# Mutations at the interface between a minibinder and RsbW

A tyrosine near the start of a helix marks one end of the binding site on RsbW, a bacterial serine/threonine-protein kinase. The site runs along that helix and a neighboring strand, and its partner here is a 65-residue minibinder. None of these binders has been made or assayed; all structures and binding effects are predictions.

Target sequence: MMSETSMNVDIVVPNQTRYLRLIGNIAEQIAKELEADAYDQDTLAYHLNLVLTEAVANAIEYAGSKRPDETVKVCLSIADKEILIRVYDHGQGFDIARVPPPDVDHLSERGRGIFFIRNLMDSVDYRKADDGNVLEMRKTLK

Starting binder: MRVVLPYHLPLPGAGTIEIVASLPSFEAAKVFLELFIKVAREQPEGRGMEELAKELRREVEELEQ

The binder's second strand pairs with the target strand through backbone hydrogen bonds, while its first helix lies against the target helix. Each mutant is compared with the parent, meaning the best design up to that point.

## The paired strands and the adjoining helix

The binder bearing A21M is predicted to stick to the target less well than the parent. On the second strand, Ala21 only grazes target Asn8 and Val9. Methionine rests against Val9, but binder Phe32 loses that same residue and other contacts shift, suggesting that the longer side chain displaces its neighbors.

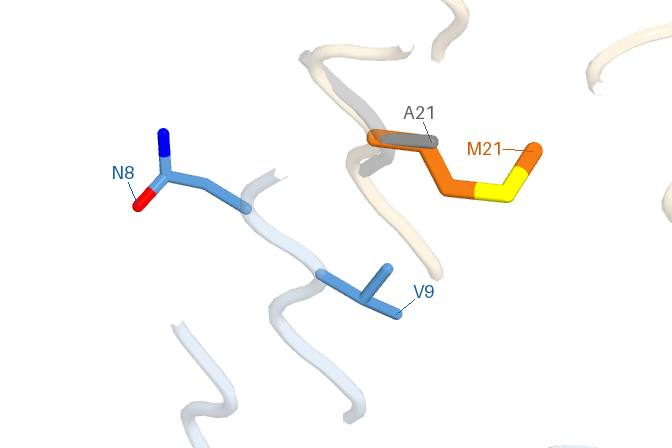
A21M beside target Asn8 and Val9, with the old side chain gray, the new one orange and target residues blue. Only one of the repeated predictions is pictured each time, with dashes for its possible hydrogen bonds; the description keeps to bonds found in a majority of the models.

Engineered into the parent together, I17Y and E18L greatly loosen predicted binding. Binder Ile17 sits among target Val13, Tyr19 and Leu22, and Glu18 pairs its backbone with target Val12. The mutant cannot be placed reliably. Tyrosine may be too bulky here, but the two effects cannot be separated.

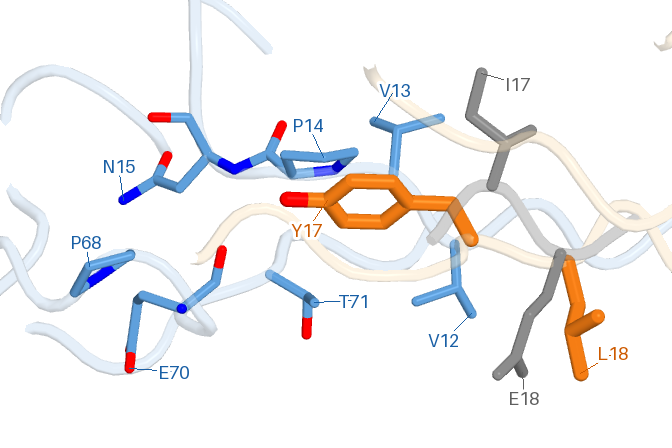
I17Y and E18L, overlaid on the parent's pose, near target Val12, Val13 and Pro14.

The I19A mutation sharply reduces modelled binding. Binder Ile19 lies against target Ile11 in the middle of the strand pair, and with alanine no dependable pose emerges. A methyl group probably leaves too little hydrophobic surface to support the pairing.

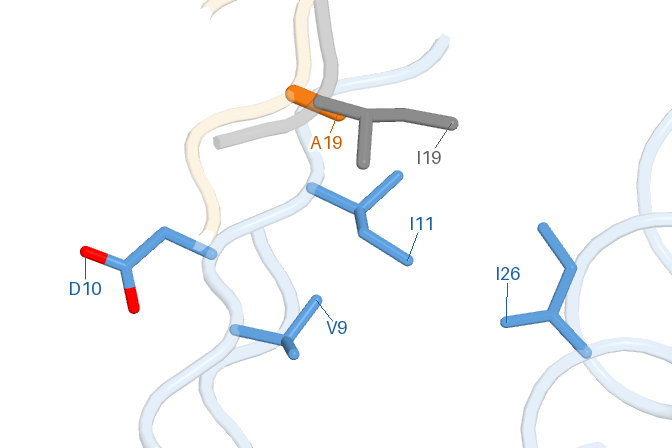
I19A with target Val9, Asp10, Ile11 and Ile26.

If the binder carries L35Y, it is expected to bind less strongly. Leu35, on its first helix, leans on target Gln29 and Glu33. The mutant's position is uncertain, so crowding of the ring between the helices is only a possible cause.

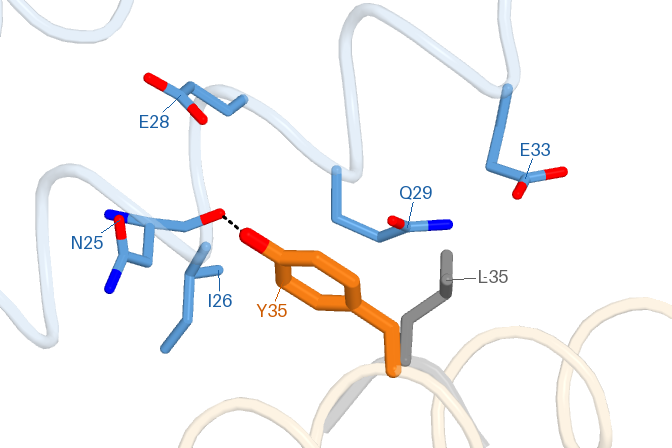
L35Y near target Ile26, Gln29 and Glu33.

Calculations indicate that I19N with V39Q strongly disfavors complex formation. Binder Ile19 contacts target Ile11, and Val39 on the first helix meets target Asn25, Ile26 and Gln29. No reliable arrangement is found for the mutant. Burying either polar amide could be costly, and I19A already shows that position 19 is sensitive.

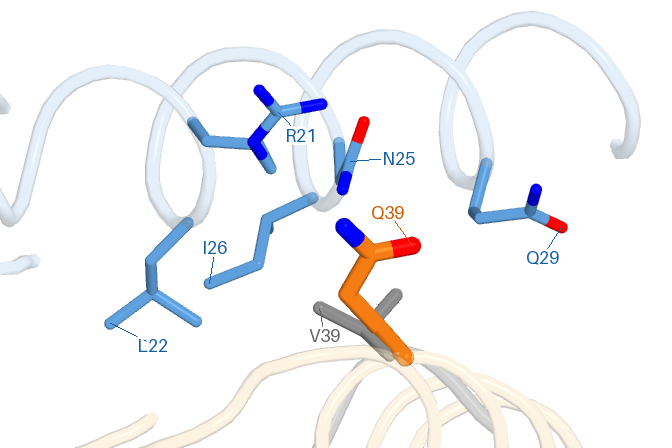
V39Q, overlaid on the parent's pose, with target Asn25, Ile26 and Gln29.

In the mutant combining S22T and V39P, predicted recognition of the target is far poorer. Binder Ser22 pairs its backbone with target Asn8, and Val39 faces the target helix; where their replacements sit is unresolved. Proline may distort the binder's helix, although threonine could also contribute.

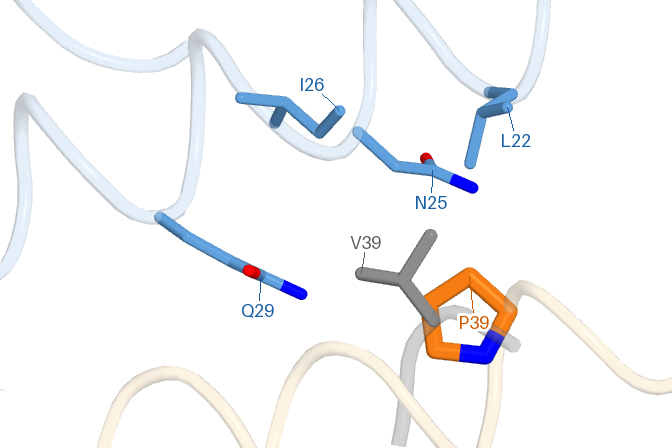
V39P opposite target Leu22, Asn25, Ile26 and Gln29.

The binder bearing V20I and L23R is predicted to hold the target much more weakly. Its Val20 pairs with the backbone of target Asp10, and its Leu23 covers target Met7. The mutant has no trustworthy pose. A charge at the methionine contact is a plausible cause, but neither mutation is examined alone.

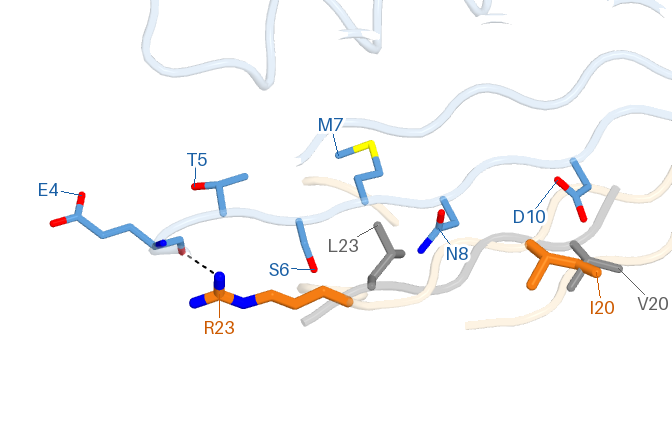
L23R and V20I along target Met7, Asn8 and Asp10.

Introduced alone, I17L loosens computed binding. Leucine keeps isoleucine's contacts with target Val13 and Leu22 but not Tyr19. Binder Pro12 gains a backbone hydrogen bond to that tyrosine, while Glu45 loses its salt bridge to target Arg18 and Met49 leaves target Leu22. The two side chains are isomers, so shape appears to matter. The starting design remains the parent.

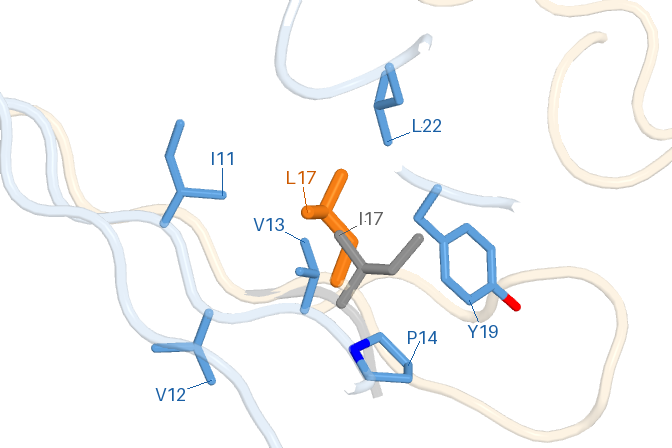
I17L among target Val13, Tyr19 and Leu22.

## The loop beside target Tyr19

The modelled effect of L9P is to improve binding. In the binder loop, Leu9 has no persistent target contact, whereas proline brushes target Tyr19. The backbones of binder Gly13 and Ala14 gain hydrogen bonds to target Gln16 and Tyr19, respectively. Binder Leu11 gives up target Pro14 and Tyr19, and Glu45 its salt bridge to target Arg18. Proline restricts the backbone and may favor this new loop arrangement. L9P is carried forward.

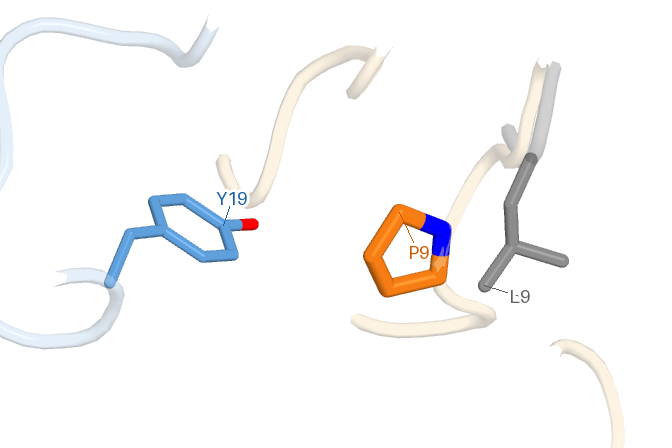
L9P beside target Tyr19, with the old binder overlaid on the new pose.

## The helix-to-helix face

With L35Q, the binder is expected to bind less strongly. In this parent, Leu35 contacts target Gln29 and Ile30, and glutamine retains only Gln29. Binder Glu45 meets target Arg18, but Ile17, Phe32 and Val39 lose target Leu22, Val9 and Ile26, respectively. A polar amide seems ill suited to this largely hydrophobic seam.

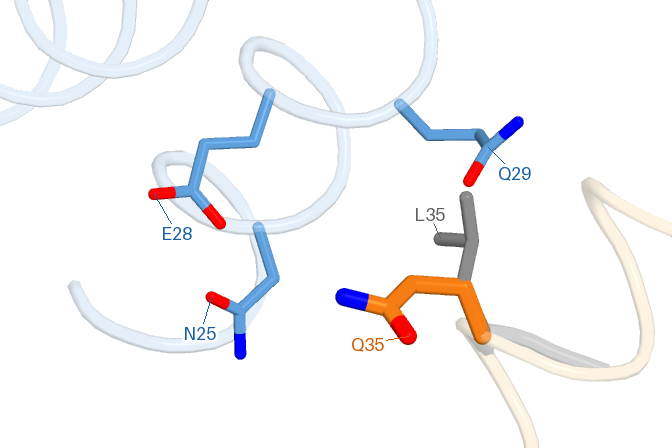
L35Q near target Asn25, Glu28 and Gln29, with the old binder overlaid on the new pose.

Calculations indicate that F36L strongly favors complex formation. Both phenylalanine and leucine reach from the binder's first helix to target Ile26, so the contacts do not explain the gain. The smaller aliphatic side chain may simply fit more easily. This mutant becomes the parent.

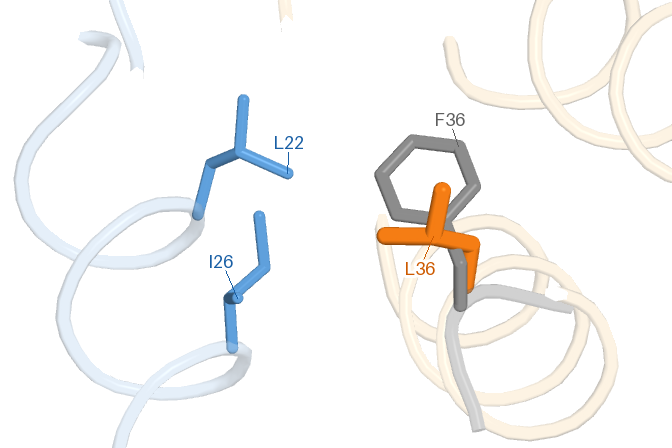
F36L with target Leu22 and Ile26.

In the mutant carrying L35I and E45Y, predicted recognition is better. Isoleucine keeps leucine's contacts with target Gln29 and Ile30. In the following binder loop, Glu45 has no stable partner, whereas tyrosine settles against target Tyr19. Binder Val39 also gains target Leu22, and Glu42 a hydrogen bond to target Asn25. The aromatic contact may help, but neither mutation can be credited alone. Both are kept.

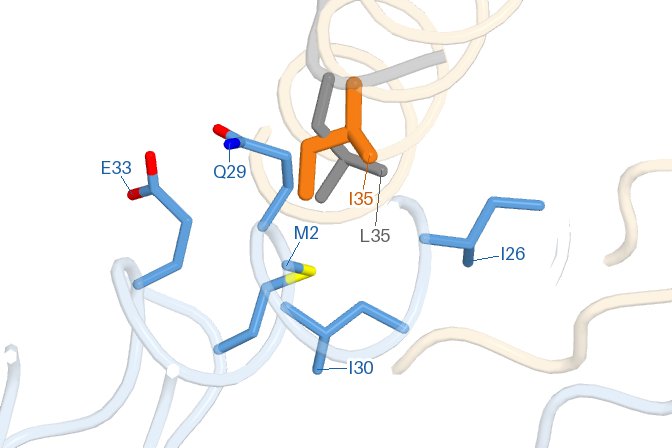
L35I near target Gln29, Ile30 and Glu33.

## The rim around target Arg18

The A14Y mutation does essentially nothing to computed binding. Binder Ala14 makes a backbone hydrogen bond to target Tyr19, while the new tyrosine lies against target Arg18 and Tyr19. Binder Gly13 switches its backbone bond from target Gln16 to Arg18, Gly15 bonds to target Tyr19, and Pro9 loses that ring. Gains and losses seem to cancel, and the parent is retained.

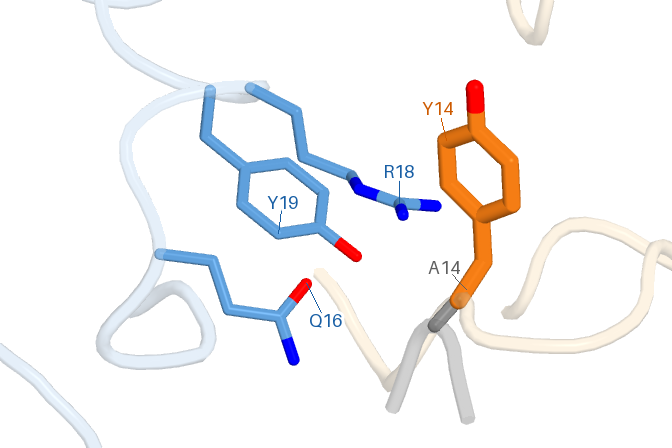
A14Y with target Gln16, Arg18 and Tyr19.

Given L11R, the binder is expected to bind about as strongly as before. Its loop residue Leu11 only skims target Arg18. Arginine makes fuller contact but brings two positive charges together, which may offset any benefit. The mutation is not kept.

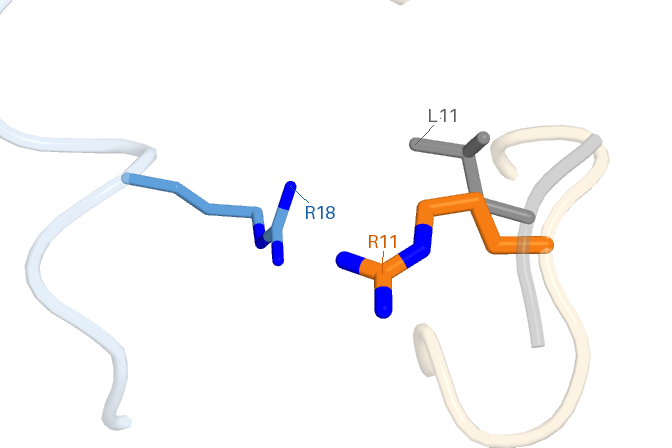
L11R beside target Arg18.

## Along the target strand and helix

The binder bearing E18F and V39L is predicted to stick far less well. Its Phe18 preserves the backbone bond to target Val12. Leu39 keeps target Asn25 and Ile26 but trades Leu22 for Gln29, and binder Leu36 loses target Ile26. The backbone bonds of binder Gly13 and Ala14 also disappear, despite new contacts from Tyr7, Pro12 and Ala14. Leucine may crowd the helices, although its effect is not isolated.

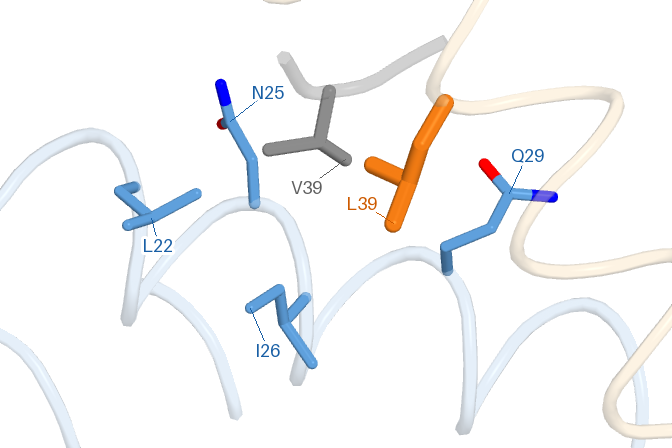
V39L with target Leu22, Asn25, Ile26 and Gln29.

Built into the parent, L36D and E42L greatly weaken modelled binding. Binder Leu36 touches target Ile26 and Glu42 hydrogen-bonds to target Asn25, but the mutant cannot be positioned with confidence. A carboxylate against isoleucine is a likely liability, and removing the hydrogen-bonding group may add to it.

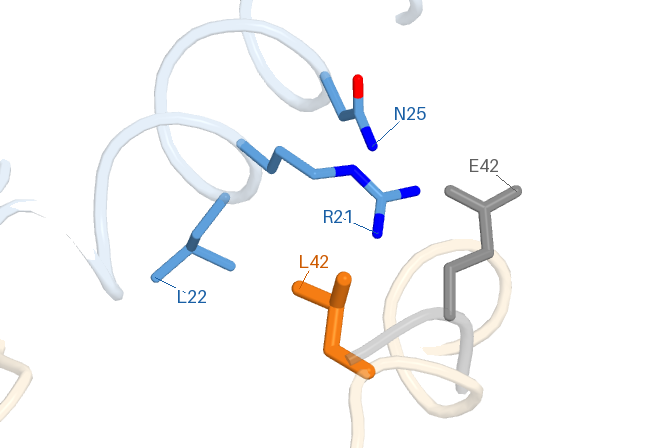
E42L, overlaid on the parent's pose, near target Arg21, Leu22 and Asn25.

Calculations indicate that V20K is roughly neutral toward complex formation. Valine and lysine make the same backbone hydrogen bond with target Asp10, which presumably explains the tolerance. No salt bridge appears, and the parent stands.

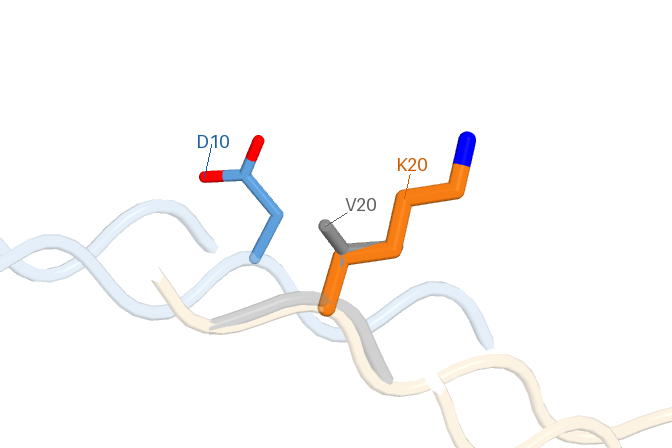
V20K across from target Asp10.

In the E42W mutant, predicted recognition is essentially unchanged. Binder Glu42 gives up its hydrogen bond to target Asn25, and tryptophan spreads over target Asn25 and Gln29. The broad ring may compensate for the lost bond. The mutation is not carried forward.

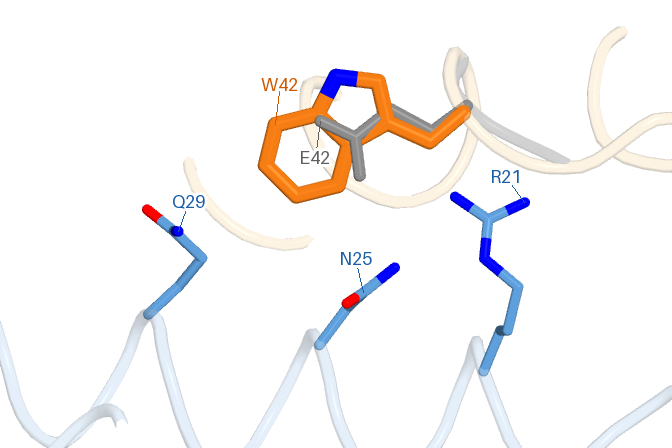
E42W with target Arg21, Asn25 and Gln29.

## The interface as a whole

The best design carries L9P, L35I, F36L and E45Y. It is predicted to bind far better than the starting design, with a confidently modelled interface.

Final binder: MRVVLPYHPPLPGAGTIEIVASLPSFEAAKVFLEILIKVAREQPYGRGMEELAKELRREVEELEQ

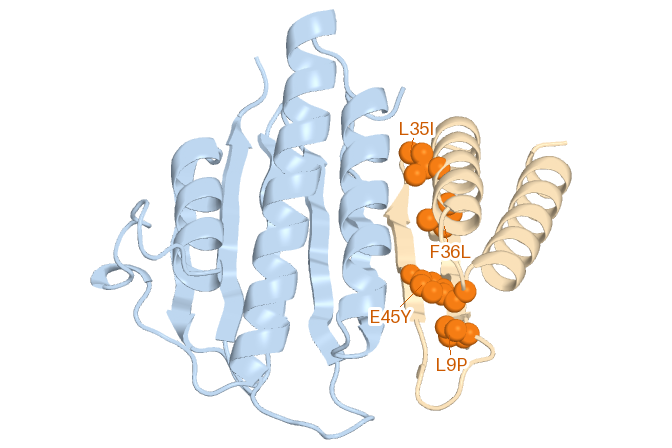
The whole final complex, with the target pale blue, the binder pale orange and side chains that differ from the start as orange spheres.

The predictions favor a binder strand whose positions 18, 20 and 22 pair with the backbone of target Val12, Asp10 and Asn8. Along it, they prefer isoleucine at 17 and 19 and a small alanine at 21, while position 20 accepts valine or lysine. Against target Leu22, Ile26 and Ile30, they favor the compact aliphatic set of binder Ile35, Leu36 and Val39. Around target Tyr19, the preferred binder has Pro9, loop backbone hydrogen bonds and Tyr45, the last assessed only together with Ile35.

Binder positions 11, 14 and 42 tolerate the larger side chains tried singly, without predicted gain. The calculations argue against shrinking position 19, enlarging 21, reshaping 17, or placing aromatic rings at 35 or 36 or glutamine at 35. Less certainly, because the evidence comes from double mutants, they also disfavor charges at 23 and 36, and glutamine, proline or leucine at 39.